User: The target is a DUF1653 domain-containing protein, and the sequence may be one domain of it: MSLQPGLYRHYKGQQYRVIGVARHSETEEELVVYQALYGEYGLWVRPLSMFTETVQVNGEQIARFALVNAESDLFPRP
The starting binder is a nanobody: QVQLVESGGGLVQAGGSLRLSCAASGSISSYYEAGWYRQAPGKQRELVAAIMRGGHINYADSVKGRFTLSRDNAKNTVYLQMNSLKPEDTAVYYCNVESSRDYWGQGTQVTVSS

Computed backbone of the complex, before any changes:
Amino acid sequence: MSLQPGLYRHYKGQQYRVIGVARHSETEEELVVYQALYGEYGLWVRPLSMFTETVQVNGEQIARFALVNAESDLFPRP
Amino acid sequence: QVQLVESGGGLVQAGGSLRLSCAASGSISSYYEAGWYRQAPGKQRELVAAIMRGGHINYADSVKGRFTLSRDNAKNTVYLQMNSLKPEDTAVYYCNVESSRDYWGQGTQVTVSS
């Protein structure tokens, strides 16, 4: 569990809400669960490594998804 | 290295159609996302339509129902069919491919006259 839930902005401008990180039940791969904040407001998953990586843009390394506002964990442990 | 070759822009009367093409030097299906963005003078660049690696297509609300994105994996090409064009669709349209690097085409002008 290594990703702050909250509002994120993709480097191309679209915004997403990260709900949390889930583990694939068969492969144990960590997957970010997030909602697109446009279009159909769909719920998606993406590998944690791909969500947190940098992208080279105009010779600079920038975050693929950058945290905008931290939000509370919706699934706290009791 | 990926190179993007765009074609199909131009001048068209309102209500008309255009088809944009973007051919990639590599396989588009091996990237996260491929598609089109546009930028009108004085405005921020905005998503028009993009296809995710798995095949899901996201459309901007302003073009949904009028524009259709398609992908030809054999030709490493994405297409944007633009129907029922409006003057507010006037913009430079950019092909984009997202991977570990960010690839953009040179842009093609679409001008819709009233």
């Amino acid at each position: 569990m290594s990703l702050q839930p909250g509002l994120y902005r993709h480097y191309k401008g679209q915004q997403y809400r990260v709900i949390g990180v889930a583990r694939h039940s068969e492969t144990e791969e960590e997957l970010v669960v997030y909602q697109a904040l446009y279009g159909e407001y769909g719920l998606w998953v993406r590998p944690l490594s791909m969500f947190t990586e940098t992208v080279q843009v105009n010779g600079e390394q920038i975050a693929r998804f950058a945290l905008v506002n931290a939000e509370s964990d919706l699934f706290p442990r009791p | 290295q990926v190179q993007l070759v765009e074609s199909g822009g131009g001048l068209v009367q309102a209500g008309g159609s255009l088809r944009l093409s973007c051919a990639a030097s590599g396989s588009i299906s091996s990237y996260y996302e491929a598609g089109w963005y546009r930028q009108a003078p004085g405005k921020q660049r905005e998503l028009v339509a993009a296809i995710m690696r798995g095949g899901h297509i996201n459309y901007a609300d302003s073009v949904k129902g009028r524009f259709t994105l398609s992908r030809d994996n054999a030709k490493n090409t994405v297409y944007l069919q633009m129907n029922s064009l409006k003057p507010e669709d006037t913009a430079v349209y950019y092909c984009n491919v997202e991977s570990s690097r960010d690839y953009w085409g040179q842009g093609t002008q679409v001008t819709v006259s009233s």
Where on the target does it sit?

Model: Mostly on strands and loops. The target offers H10, Y11, K12 and Q14, then Y38 to Y41, W44, R46, M50, the stretch E53 to V57, and R64. That makes a patch of aromatic rings with positive charges at K12, R46 and R64 and negative ones at E40 and E53. On the binder, E98 in CDR3 bridges K12 and R64, while CDR2 lies over W44 and Y38. Numbering runs straight along each chain. The structures and the trial outcomes are all computed, not measured: each reflects how a structure prediction model sees the interface, not a lab result.

User: Trial 1 is H56->G + R101->S. What do the old residues do?

Model: H56, in CDR2, packs against target W44. R101, in CDR3, only grazes V55 and Q56. With both mutations the design is more likely to bind, by the model, and becomes the incumbent. G56 hardly meets W44, and S101 grazes the same two residues. Elsewhere, binder D61 gains a hydrogen bond to the backbone of G39 and K64 packs on E40, while E98 loses its packing on K12. These shifts don't clearly explain the gain, and the pair can't be split.

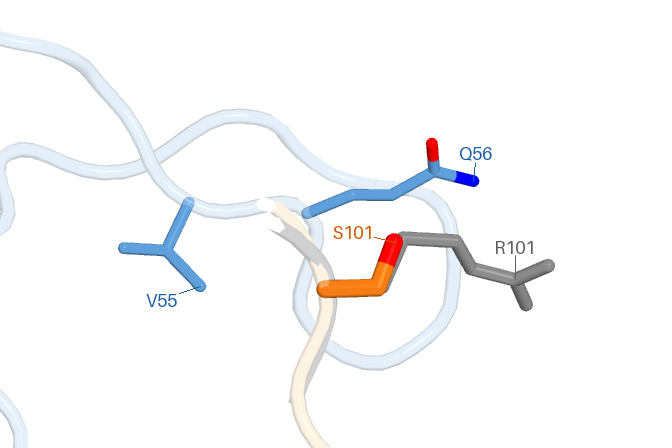
R101->S in close-up, with the old side chain in gray, the new one in orange and target residues V55 and Q56 in blue. Throughout, dashed lines are the polar contacts of just the one model drawn; only those that persist from model to model count as bonds in the text.

User: Trial 2 is N96->Y, a single mutation in CDR3. What is at stake?

Model: N96 hydrogen-bonds to target K12 and packs on it. The tyrosine ranks lower, so the incumbent stays. Y96 still packs on K12 but loses the hydrogen bond, and binder Y37 lets go of Q14. New contacts from N58 to W44 and from D102 to K12 don't make up for it. Probably a small polar side chain suits this spot better than a bulky ring.

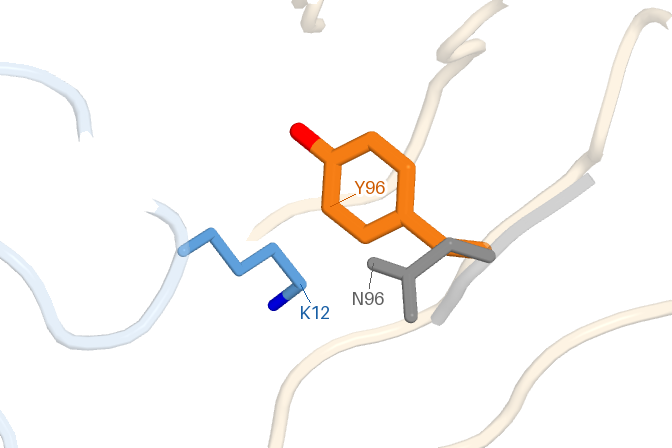
N96->Y in close-up, beside target K12.

User: Trial 3 puts a different aromatic there: N96->W.

Model: The residue being replaced is the same N96, with its hydrogen bond and packing on K12. Predicted affinity falls sharply, and the incumbent holds. The model can't settle on a reliable placement for this variant, so there are no new contacts to read. Tryptophan is larger still than tyrosine, and its size is the likely problem.

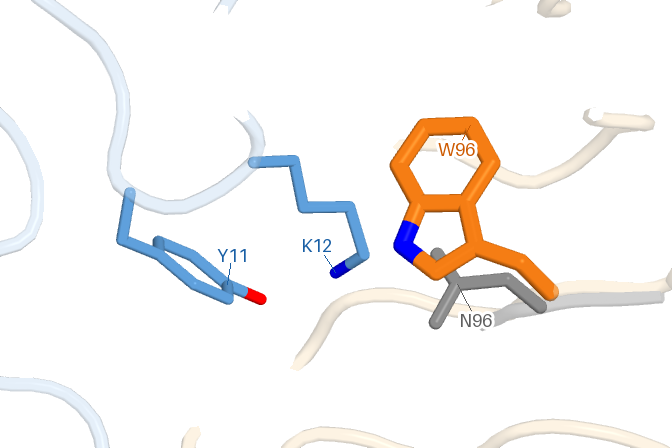
N96->W in close-up, with target residues Y11 and K12.

User: Trial 4 is Y32->V + D102->E, one mutation in CDR1 and one in CDR3.

Model: Y32 packs on target R46 and M50. D102 hydrogen-bonds to Y11, packs on Y11 and V57, and pairs backbone to backbone with Q56. The double mutant is much less likely to bind, by the model, and is dropped. Its pose is too uncertain to interpret. Valine gives up the aromatic ring that covers M50, which may matter, but this trial alone can't say which mutation does the harm.

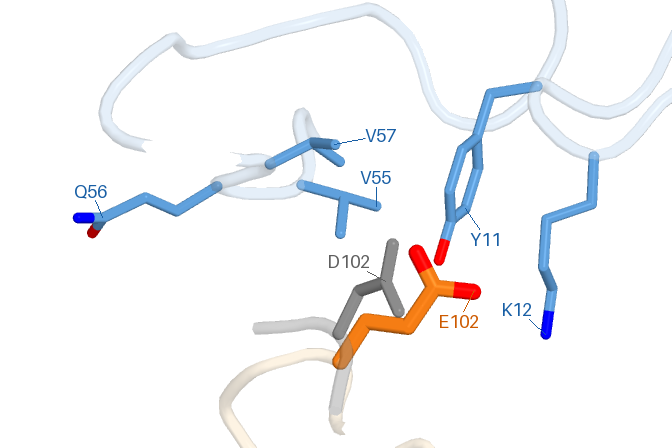
D102->E in close-up, the variant laid onto the earlier design's pose, with target residues Y11, K12, V55, Q56 and V57.

User: Trial 5 is M52->I in CDR2, one hydrophobic residue for another.

Model: M52 packs on target W44. The isoleucine version ranks lower, and the incumbent is unchanged. I52 packs on W44 too, so the contacts don't account for the drop. Isoleucine's stiffer, branched shape may fit the ring less well, but that is a guess.

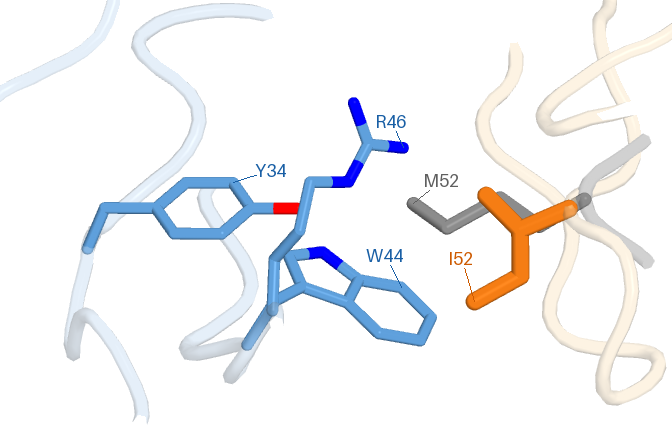
M52->I in close-up, near target residues Y34, W44 and R46.

User: Trial 6 is Y59->R + S100->K. Both add positive charge.

Model: Y59, in CDR2, just brushes target Y38 and G39. S100, in CDR3, pairs with Q56 through its backbone. Predicted affinity rises, and this pair joins the incumbent. R59 forms a salt bridge with E40, taking over from binder K64, which loses its own. K100 keeps the backbone pairing, and N58 now hydrogen-bonds to W44 and packs on it. Positive charge facing E40 is a sensible reason, though the two mutations aren't separated.

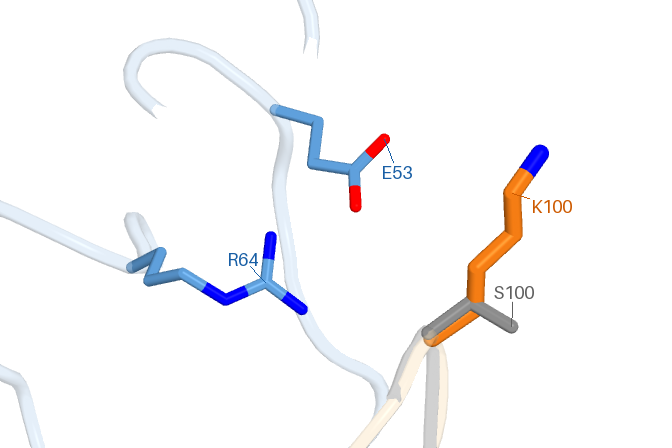
S100->K in close-up, with target residues E53 and R64.

User: Trial 7 is E33->R + S99->V.

Model: E33, in CDR1, lightly touches target K12 and R46. S99, in CDR3, hydrogen-bonds to R64 through its backbone. The pair ranks far lower and is not carried forward. No trustworthy pose comes out. R33 would put a positive charge near two others, so repulsion is a plausible cause, but V99 could share the blame.

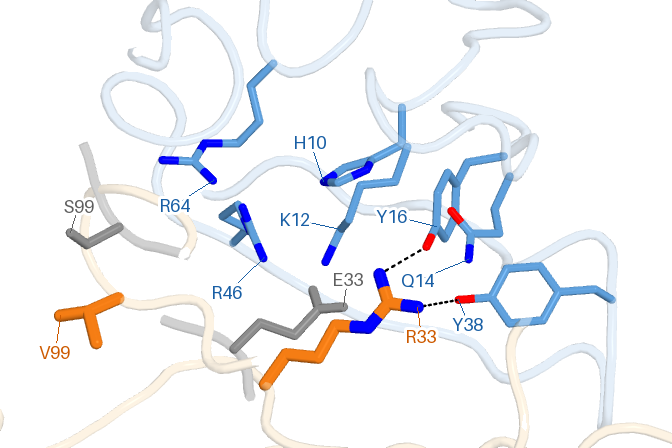
E33->R + S99->V in close-up, with target residues H10, K12, Q14, Y16, Y38, R46 and R64.

User: Trial 8 changes the same two positions differently: E33->I + S99->R.

Model: The starting contacts are the same: E33 lightly on K12 and R46, and the S99 backbone on R64. By the model, this version is also much less likely to bind, and the incumbent remains. The binding arrangement is again unresolved. This time the added positive charge is at 99, close to target R64, which may repel it. The part played by I33 is unknown.

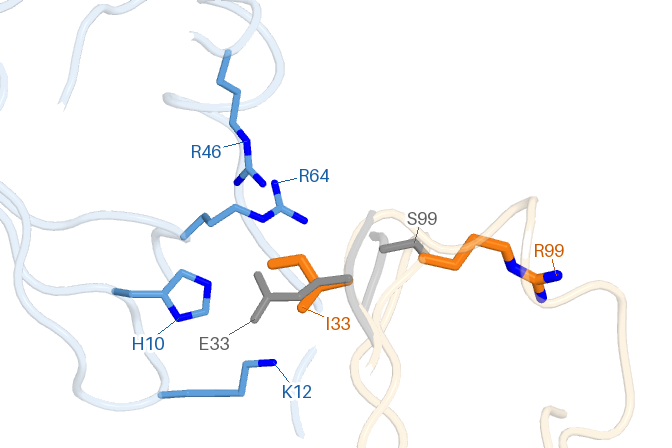
E33->I + S99->R in close-up, the variant laid onto the earlier design's pose, with target residues H10, K12, R46 and R64.

User: Trial 9 is G56->K + N58->I, both in CDR2.

Model: G56 scarcely touches W44, while N58 hydrogen-bonds to both Y38 and W44 and packs on them. Predicted affinity drops heavily, so neither mutation is kept. The binder settles in a different pose, with K56 packing on Y38 and I58 on K12 and Q14. Isoleucine's side chain can't form hydrogen bonds, which likely contributes, though K56 arrives with it.

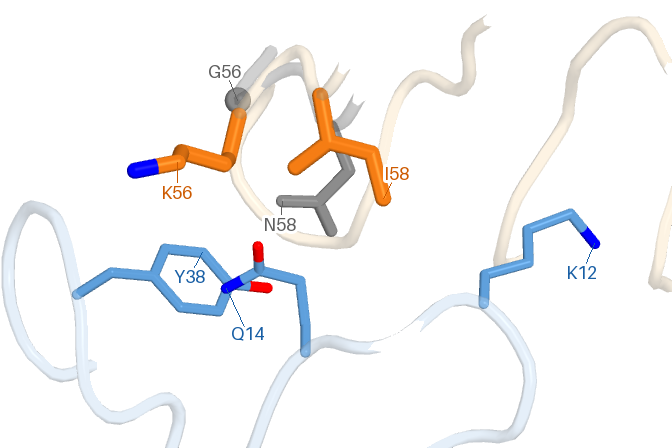
G56->K + N58->I in close-up, the old binder laid onto the new pose, with target residues K12, Q14 and Y38.

User: Trial 10 is R59->H + K100->M, at the two positions changed in trial 6.

Model: R59 holds the salt bridge to target E40, and K100 pairs with Q56 through its backbone. The new pair ranks far below the incumbent, which stands. The pose shifts: H59 finds no lasting partner, and M100 only skims M50. Histidine carries much less positive charge than arginine, so a weaker pull toward E40 is a likely factor.

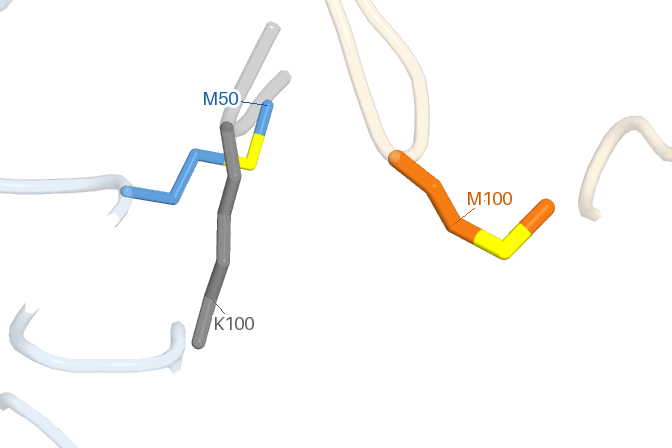
K100->M in close-up, the old binder laid onto the new pose, with target M50.

User: Trial 11 is N58->D alone.

Model: N58 hydrogen-bonds to and packs on both Y38 and W44. The aspartate is less likely to bind, by the model, and the incumbent is kept. D58 retains the Y38 hydrogen bond and both packing contacts but loses the hydrogen bond to W44. The neutral amide seems to serve these two residues better than a negative charge.

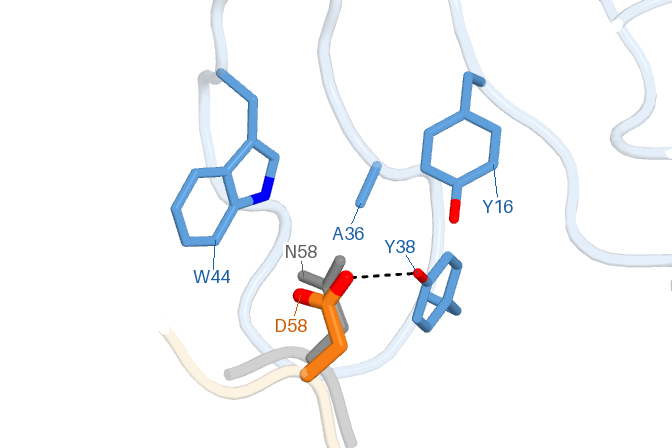
N58->D in close-up, with target residues Y16, A36, Y38 and W44.

User: Trial 12 is G56->H + S101->R, which reverses trial 1 in the current background.

Model: G56 scarcely meets W44, and S101 grazes V55 and Q56. Predicted affinity falls a long way, and the glycine and serine stay. H56 does pack on W44 and E98 regains its packing on K12, but N58 loses both its contacts with W44, and Y37 its hydrogen bond to Q14. H56 may be competing with N58 for the same ring. R101 touches no more than S101 does.

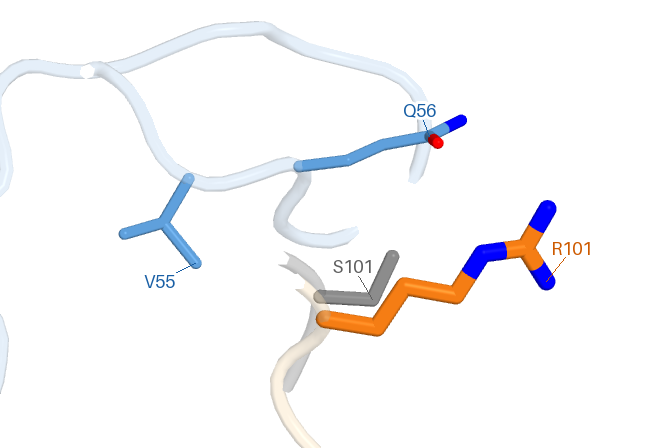
S101->R in close-up, with target residues V55 and Q56.

User: Trial 13 is D102->E by itself.

Model: D102 hydrogen-bonds to Y11, packs on Y11 and V57, and pairs with Q56 through its backbone. With glutamate the design ranks higher and becomes the new incumbent. E102 keeps the Y11 and V57 contacts, while the Q56 pairing is no longer seen. The contacts therefore don't explain the gain, though the negative charge is preserved. The result also shifts suspicion for trial 4 toward Y32->V, with the caution that the background has changed since.

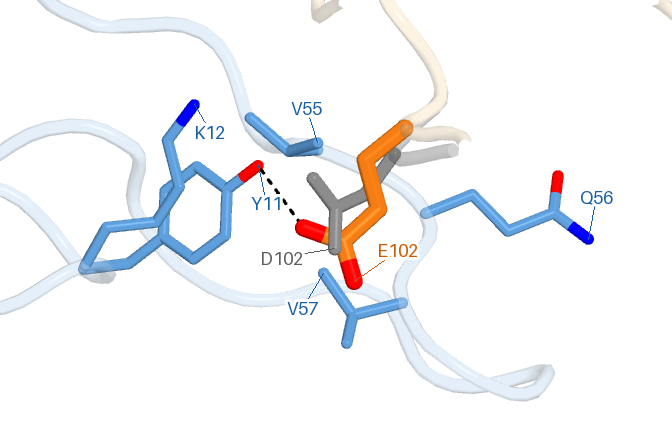
D102->E in close-up, with target residues Y11, K12, V55, Q56 and V57.

User: Trial 14 is E33->D + S99->A, two conservative mutations.

Model: E33 lightly touches K12 and R46, and the S99 backbone bonds to R64. The pair is far less likely to bind, by the model, and is set aside. The pose moves: D33 packs on K12, while A99 only skims M50 and the R64 hydrogen bond is gone. Charge at 33 is unchanged, so charge doesn't explain this. Which mutation moves the binder remains unclear.

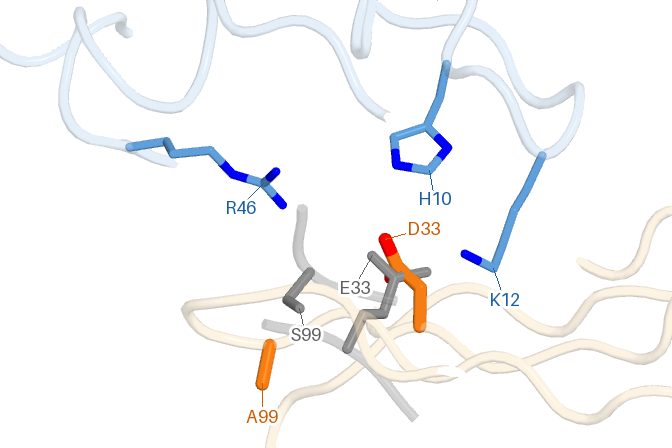
E33->D + S99->A in close-up, with target residues H10, K12 and R46.

User: Trial 15 is S99->R + S101->R.

Model: S99 offers its backbone to R64, and S101 grazes V55 and Q56. Predicted affinity plunges, leaving the incumbent in place. The model gives no dependable pose. As in trial 8, an arginine at 99 puts positive charge near R64, a likely source of repulsion, but R101 is also present.

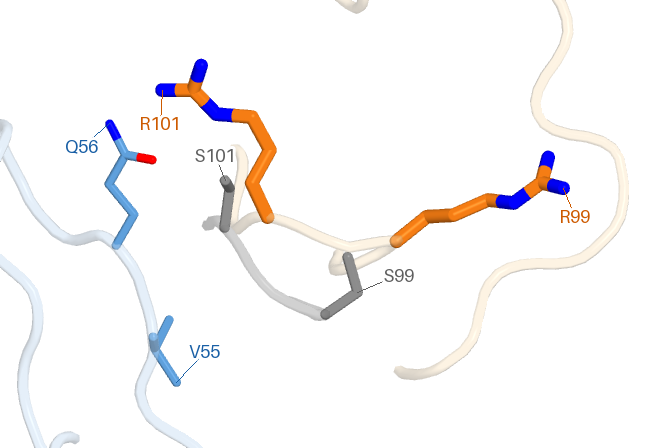
S99->R + S101->R in close-up, the variant laid onto the earlier design's pose, with target residues V55 and Q56.

User: Trial 16 is E98->N + S101->Y.

Model: E98 has the richest set of contacts in CDR3: a hydrogen bond to H10, packing on Y11, and salt bridges with K12 and R64. S101 makes only slight contact with V55 and Q56. The double mutant ranks far lower and is rejected, with its pose left undefined. Asparagine has no charge to hold K12 and R64, which probably hurts, although Y101 may add to it.

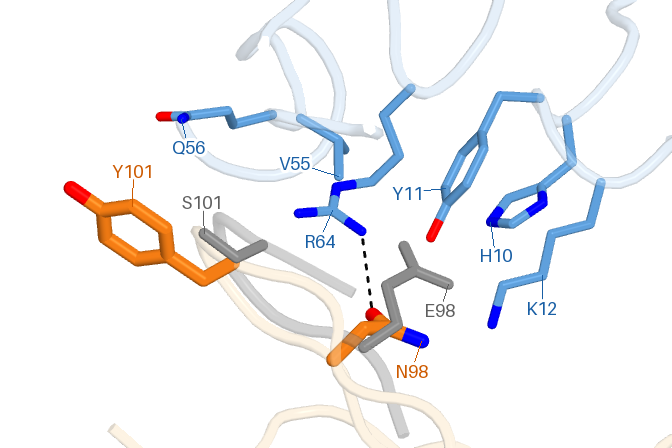
E98->N + S101->Y in close-up, with target residues H10, Y11, K12, V55, Q56 and R64.

User: Trial 17 is Y32->D + I57->K.

Model: Y32 packs on M50 and R64 and hydrogen-bonds to E53. I57, in CDR2, barely reaches W44. The model ranks this pair level with the incumbent, so nothing changes hands. D32 still packs on M50 and gains a salt bridge with R64, but it also sits near the like charge of E53. K57 touches W44 as lightly as before, and N58 loses its hydrogen bond to Y38. Gains and losses may simply cancel.

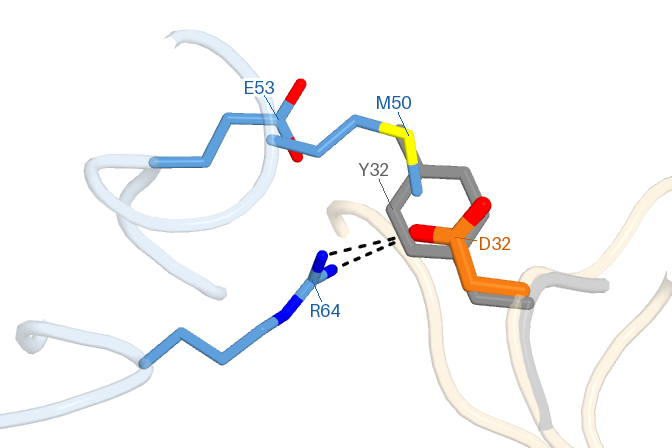
Y32->D in close-up, with target residues M50, E53 and R64.

User: Trial 18 is E33->W + M52->Q.

Model: E33 lightly touches K12 and R46, and M52 packs on W44. Predicted affinity is about the same, and the incumbent stays. W33 packs on H10, R46 and F65, and Q52 keeps W44 while adding a hydrogen bond to R46. Against that, N58 loses its hydrogen bonds to Y38 and W44 and its packing on W44. The new contacts probably only offset those losses.

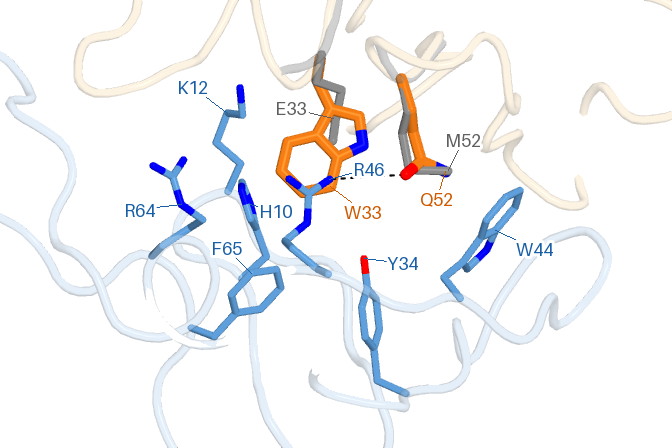
E33->W + M52->Q in close-up, with target residues H10, K12, Y34, W44, R46, R64 and F65.

User: Which design finishes best?

Model: The incumbent from trial 13, carrying H56->G, Y59->R, S100->K, R101->S and D102->E. It ranks far above the start, with moderate confidence in its modelled interface.
Final design: QVQLVESGGGLVQAGGSLRLSCAASGSISSYYEAGWYRQAPGKQRELVAAIMRGGGINRADSVKGRFTLSRDNAKNTVYLQMNSLKPEDTAVYYCNVESKSEYWGQGTQVTVSS

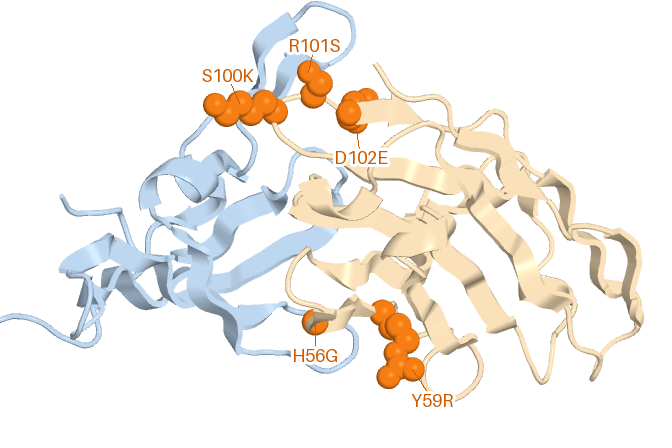
The whole final complex, with the target in pale blue, the binder in pale orange and the side chains that differ from the start as orange spheres.

User: So what does this target want from a binder?

Model: The predictions favor negative charge in CDR3 facing the target's positive patch. E98 reaches K12 and R64, and its one replacement, made alongside another mutation, fares far worse. At 102, glutamate beats aspartate on its own, next to Y11 and V57.

They also favor small polar amides at two places. N96 meets K12, and both larger aromatics tested there rank lower. N58 serves Y38 and W44, and aspartate alone is worse. M52 suits W44 better than isoleucine does, while glutamine, tested only with E33->W, comes out even.

Near E40, a positive side chain at 59 looks useful, although R59 is always tested together with a change at 100. Glycine at 56 with serine at 101 is favored over histidine with arginine, but only as a pair.

S99 is best left alone for now: every design that changes it falls far behind, though always with a second mutation. Position 32 is less settled, since aspartate is tolerated in one pair and valine sits in a failing one. Position 33 accepts tryptophan in one pair, so its negative charge doesn't look essential.

What to avoid, on these predictions, is extra positive charge near K12, R46 and R64, bulk at 96, and the loss of N58's amide.